Side-chain edits in a minibinder against a PemK/MazF family toxin

The target is a type II toxin-antitoxin system PemK/MazF family toxin from Xanthobacter.

Target sequence: MSTNPLMPGRIVHYVLPETNPRAGEIRPAIIVRVNTGLDHPGLGGLCNLKVVTDGPNDDFLPDLWVGSVPFSEQPEPGCWSWPRPVGLERPRS

Starting binder sequence: GMSPEERRRALFRQLQAVEQRIVRGISPELVREARALAAEIAGDDPELLAAVERSVRDTIAEARRRQ

Backbone model:
Amino acid sequence: MSTNPLMPGRIVHYVLPETNPRAGEIRPAIIVRVNTGLDHPGLGGLCNLKVVTDGPNDDFLPDLWVGSVPFSEQPEPGCWSWPRPVGLERPRS
Amino acid sequence: GMSPEERRRALFRQLQAVEQRIVRGISPELVREARALAAEIAGDDPELLAAVERSVRDTIAEARRRQ
């Protein structure tokens, strides 16, 4: 993913964490602030996000503001990742 | 065993959980917990510490806006 510049305004995927009733579900999100670049030696890609909620499936909340979100190459709870084509999920069984 | 990367991701999930509680109702205890997690995440990396503390500060500001 080295060709994809990390900047505010990028559309990414965010995986809802364990504290959310819909944990594990993916939501689109907008990067609103970049706190570390992807090549930071400690932990790259730390961002603040505006998460696009799914109406009735997110208690009709208009959005979620989520800070302290690290990058992950694979979808992981509480992380953002670059969007993937539909149907490329890990097999469960 | 957990890799250092997996351990750090777990710490970020804990921080996000604390930050979500802060957004719903700020308290000195929650702020102290968030800052302690930020320090643990950053270790000896001052640039990472500054970035995570900025995120905590943004969270506090959002919580205050919602009051």

All structures and binding effects here are computed rather than measured, and may be mistaken.

1. The edit E19L replaces a glutamate on binder helix 1 that hydrogen-bonds to target S68. Predicted affinity decreases relative to the starting design, which remains the reference, the design that each step edits and is compared with. The leucine only grazes target G67 and S68, and binder Q16 trades its bonds to target Y14 and G78 for one to the G67 backbone. A polar group at position 19 probably helps keep this network aligned.

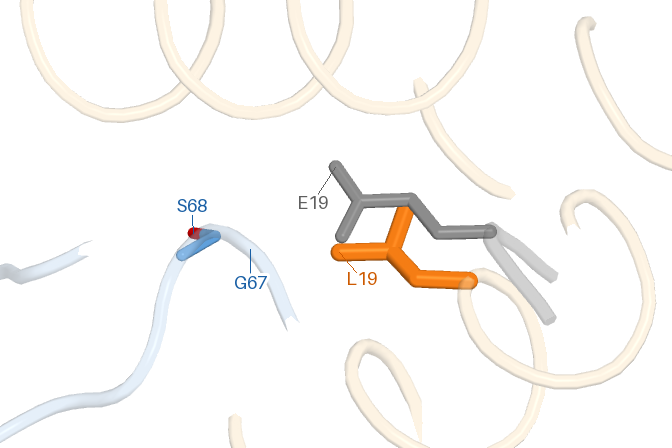
Binder edit E19L beside target G67 and S68, with the old side chain gray, the new one orange and target residues blue. These views use one predicted model apiece and draw its polar contacts as dashes; only those that persist from model to model count as bonds in the text.

2. R8E changes a helix 1 arginine bonded to the backbone of target G42, and L48D changes a helix 3 leucine resting against that glycine. Predicted affinity is essentially unchanged, and the reference stays. Both new side chains lie against target L43, and binder D48 hydrogen-bonds to target H40, while binder A51 loses contact with target N35. This loop may tolerate varied partners, or the edits may offset each other.

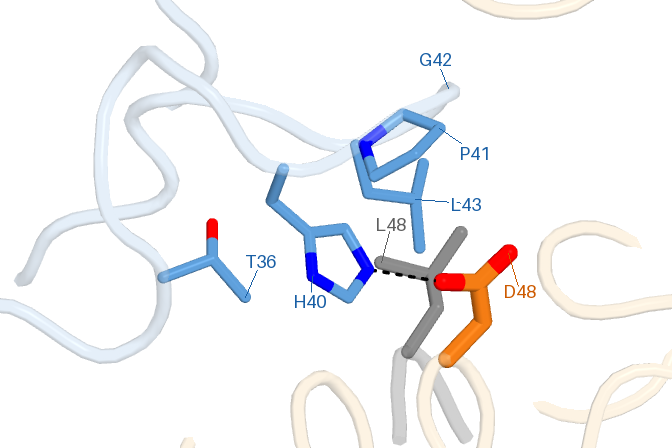
Binder edit L48D with target T36, H40, P41, G42 and L43.

3. Q14E puts a negative charge on helix 1, where the glutamine has no persistent contact with the target. Predicted affinity decreases, and the edit is dropped. The glutamate finds no partner either, and the bond from binder Q16 to target Y14 disappears. The effect may be indirect, since contacts at position 14 do not explain it.

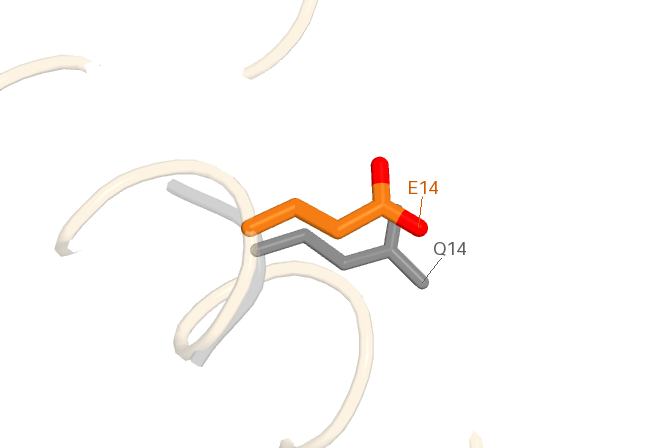
Binder edit Q14E, with no target residue near enough to draw.

4. E29A removes a helix 2 glutamate with no lasting target contact, while R54Q replaces a helix 3 arginine that hydrogen-bonds to target N35 and lies against target R33. The pair increases predicted affinity and enters the reference. Binder Q54 still touches target R33 but lacks the N35 bond, binder A29 has no partner, and binder D45 gains a bond to target H40. Relief of repulsion between the arginines is a plausible reason, although neither edit is tested alone.

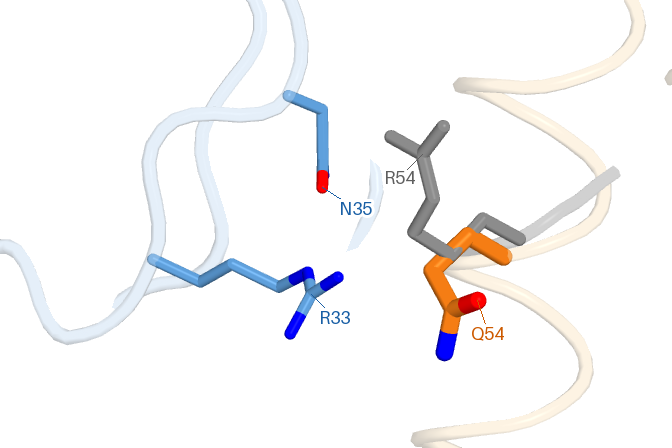
Binder edit R54Q with target R33 and N35.

5. On helix 1, R9Q replaces an arginine bonded to target S72, and F12Y adds a hydroxyl to a ring seated among target L43, L46, S68 and P70. Predicted affinity decreases sharply, so neither edit is kept. The binder can no longer be placed reliably, leaving no contacts to interpret. Burying a hydroxyl in a largely nonpolar patch could be costly, but R9Q may also contribute.

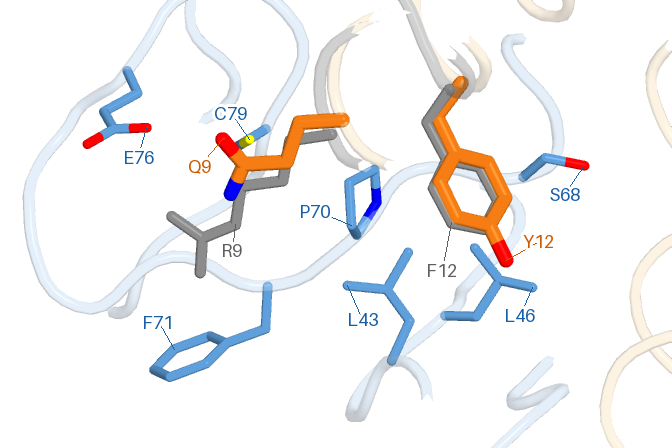
Binder edits F12Y and R9Q with target L43, L46, S68, P70, F71, E76 and C79.

6. Q20R alters a helix 1 glutamine bonded to the backbone of target W65. It comes with S55I on helix 3, where the serine hydrogen-bonds to target N48 and S68. There is a large decrease in predicted affinity, and the reference stands. The arginine merely brushes target L64, while the isoleucine meets target N35, L46, G67 and S68. Lost hydrogen bonding at position 20, crowding at position 55, or both could be responsible.

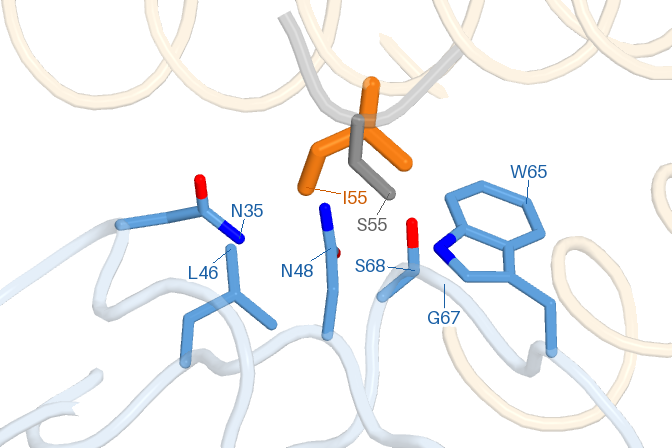
Binder edit S55I with target N35, L46, N48, W65, G67 and S68.

7. R66K exchanges an arginine near the end of helix 3, which forms a salt bridge with target D63, for lysine. Predicted affinity decreases, and arginine is retained. The lysine holds no steady contact, and distant interactions also lapse, including the bond from binder Q16 to target Y14. Charge alone seems insufficient, perhaps because the bridge needs arginine's longer reach and broad guanidinium group.

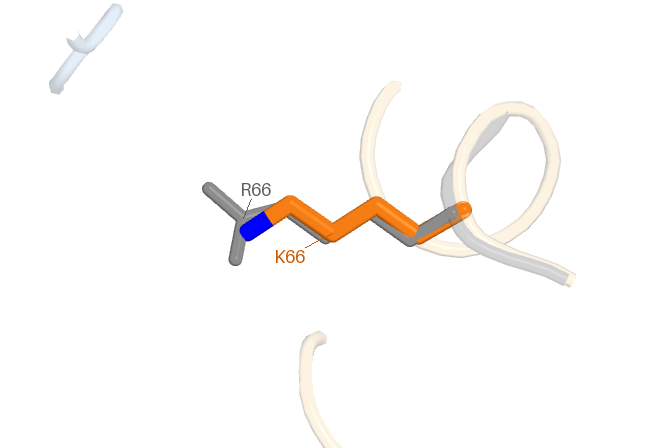
Binder edit R66K, with the old binder laid onto the new pose and no target residue near enough to draw.

8. S55A removes the helix 3 hydroxyl that bonds to target N48 and to both the side chain and backbone of target S68. Predicted affinity increases, making this design the reference. The alanine still sits against target S68, and binder E19 gains a bond to the target G67 backbone. Hydrogen bonds must repay the cost of stripping water from polar groups, and the serine's may not. Together with step 6, this suggests a site suited to a small nonpolar residue.

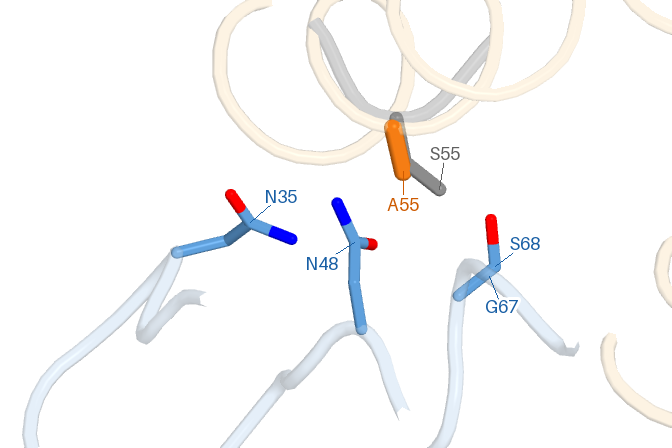
Binder edit S55A with target N35, N48, G67 and S68.

9. R13K replaces a helix 1 arginine that lies against target P17 and P77 and forms a salt bridge with target E18. Predicted affinity decreases steeply, and the edit is discarded. Lysine preserves the bridge but leaves both prolines, and binder A17, E19 and V23 lose interactions with target T19, G67 and W65, respectively. Engaging the proline-bearing loops appears to matter more than the charge pair.

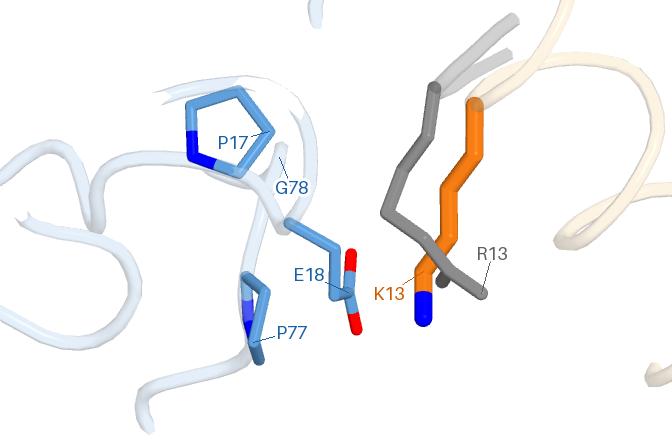
Binder edit R13K with target P17, E18, P77 and G78.

10. F12Y, at the ring touching target L43, L46, S68 and P70, is now paired with Q54H, at the glutamine beside target R33. The combination decreases predicted affinity and is set aside. Tyrosine keeps the same neighbors and histidine adds a hydrogen bond to target R33, while binder L48 loses contact with target L43. A buried tyrosine hydroxyl is again a possible cost, though its effect cannot be separated from the histidine's.

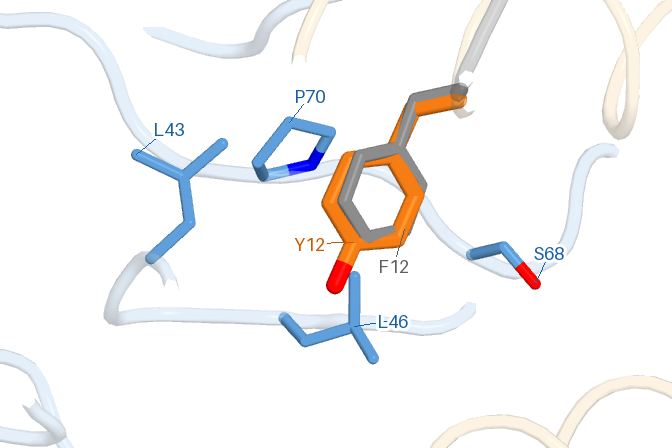
Binder edit F12Y with target L43, L46, S68 and P70.

11. F12I substitutes a branched aliphatic side chain for the same ring among target L43, L46, S68 and P70. Predicted affinity decreases, so phenylalanine stays. Isoleucine reaches the same residues, but contacts shift elsewhere: some appear, while binder R13 leaves target P17 and P77 and binder L15 leaves target S68. The flat ring probably seats helix 1 in a way that hydrophobicity alone cannot.

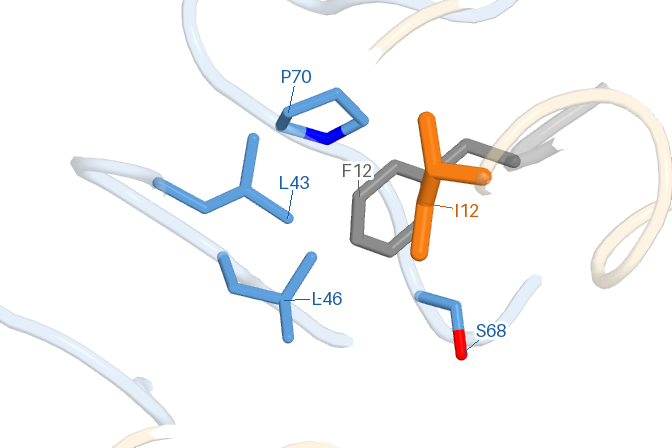
Binder edit F12I with target L43, L46, S68 and P70.

12. R13N puts a short, neutral amide in place of the arginine that touches target P17 and P77 and pairs with target E18. The result is an increase in predicted affinity and a new reference. Asparagine gives up the salt bridge but rests against target P17 and E18 and hydrogen-bonds to the E18 and P77 backbones. Binder A55 also gains contact with target G67. As the lysine result suggests, holding both loops seems more valuable than positive charge.

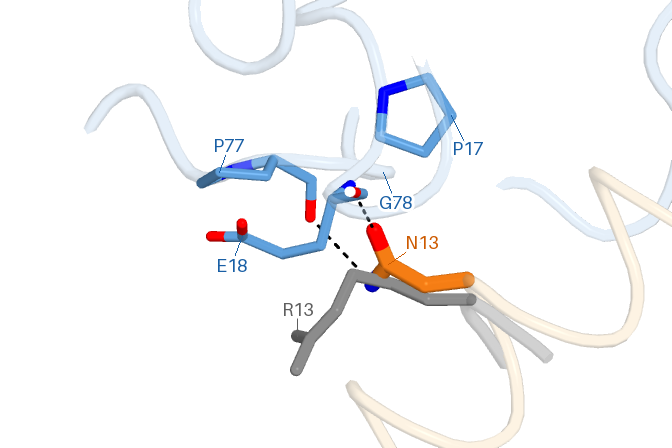
Binder edit R13N with target P17, E18, P77 and G78.

13. Q16H changes a helix 1 glutamine that bonds to target Y14 and the backbones of S68 and G78, and also touches target V66. Alongside it, T59V changes a helix 3 threonine lying against target W65. Predicted affinity decreases greatly, and the reference is unchanged. No dependable binding arrangement emerges. Histidine may be unable to reproduce the glutamine's bonds, but the loss cannot be assigned to either edit.

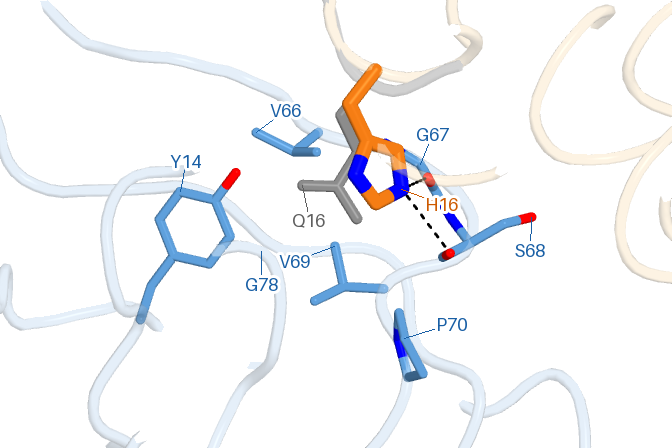
Binder edit Q16H with target Y14, V66, G67, S68, V69, P70 and G78.

14. Q16T, made alone, shortens the side chain that links target Y14, S68 and G78. A large decrease in predicted affinity follows, and glutamine is kept. The binder's placement is again too uncertain to reveal contacts. Threonine is polar, but it probably lacks the reach and the arrangement of donor and acceptor that let the amide join these partners.

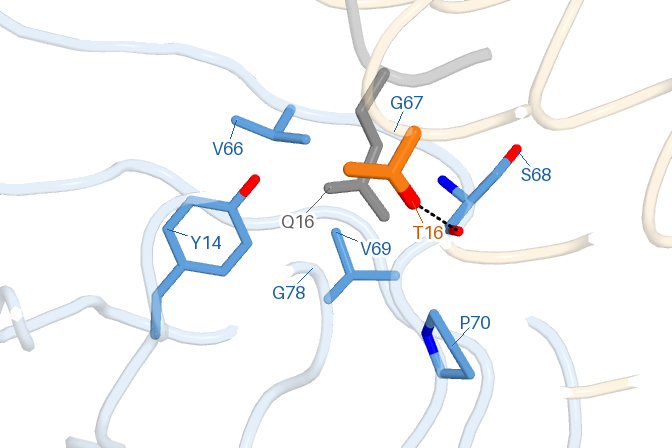
Binder edit Q16T with target Y14, V66, G67, S68, V69, P70 and G78.

15. N13R restores arginine where asparagine bonds to the target E18 and P77 backbones, and V23L enlarges a helix 1 valine that grazes target W65. Predicted affinity decreases sharply, and both edits are dropped. Leucine makes fuller contact with target W65, but arginine only skims target P77, and binder E19 and A55 lose hold of target G67. Undoing step 12 likely explains part of the loss, and the leucine's share is unknown.

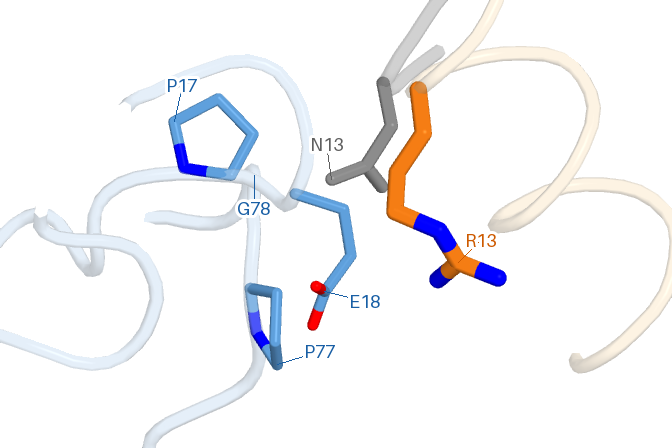
Binder edit N13R with target P17, E18, P77 and G78.

16. T59I replaces the helix 3 threonine against target W65 with a larger, nonpolar residue. This edit strongly decreases predicted affinity and is not carried forward. Isoleucine touches the same tryptophan, so the contacts do not explain the loss. Added bulk or the missing hydroxyl may matter, and the latter would also apply to valine in step 13.

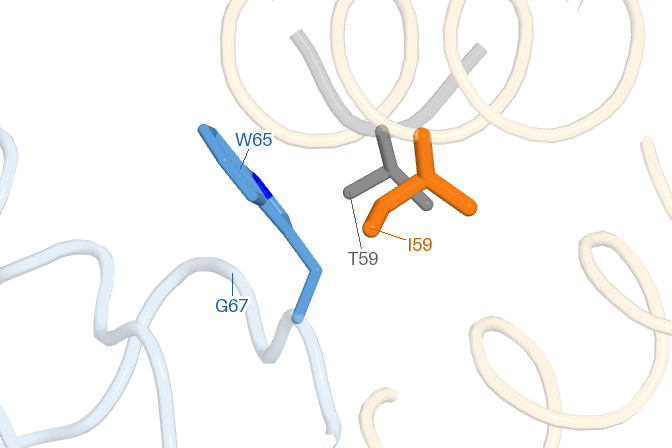
Binder edit T59I with target W65 and G67.

17. V23A trims the helix 1 valine that lightly touches target W65. Predicted affinity decreases, leaving the reference in place. Alanine makes no lasting target contact, and binder R9 loses its contact with target C79. Even a glancing touch on the tryptophan may help, or the valine may support the binder's own packing.

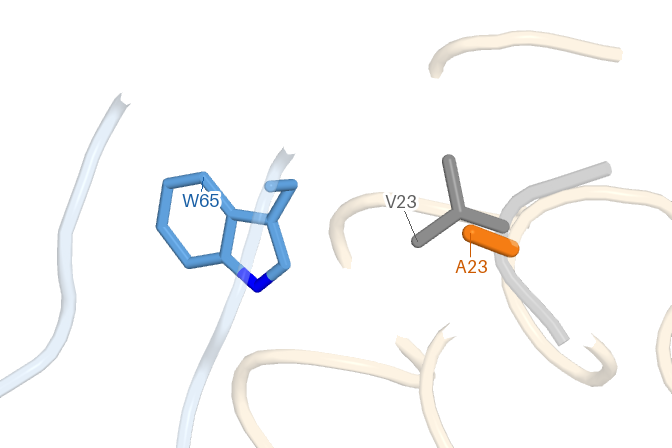
Binder edit V23A with target W65.

The best design is the reference from step 12, which carries R13N, E29A, R54Q and S55A. Its predicted affinity is far higher than that of the starting design, and its interface is modelled with confidence.

Final binder sequence: GMSPEERRRALFNQLQAVEQRIVRGISPALVREARALAAEIAGDDPELLAAVEQAVRDTIAEARRRQ

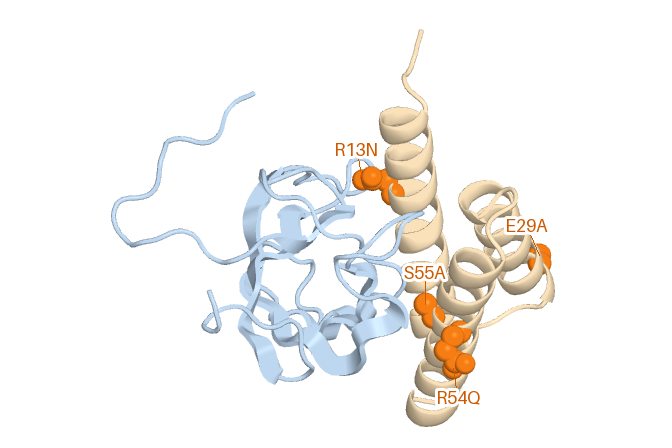
The whole final complex, with the target pale blue, the binder pale orange and side chains that differ from the start as orange spheres.

The predictions favor a binder whose helix 1 offers well-placed polar groups to the target backbone. Glutamine at position 16 links target Y14, S68 and G78, asparagine at 13 joins the loops bearing target E18 and P77, and glutamate at 19 bonds to target G67 and S68. Phenylalanine at 12 suits the patch formed by target L43, L46 and P70, and valine is preferred to alanine at 23.

On helix 3, they favor a small alanine at 55 against target G67 and S68, threonine at 59 against target W65, and arginine at 66 to reach target D63. Neutral glutamine at 54 appears to suit the neighborhood of target R33, though that evidence comes from paired edits. Binder D58 forms a salt bridge with the same arginine, but no edit tests its importance.

The changes to avoid, as judged by predicted affinity, are threonine at binder position 16, leucine at 19, glutamate at 14, lysine at 13 or 66, and isoleucine at 12 or 59. Tyrosine at 12, histidine at 16 and bulk at 55 are suspect, although each appears only alongside another edit. Across this interface, the predictions reward the reach and shape of a side chain more than conserved charge or added hydrophobic surface.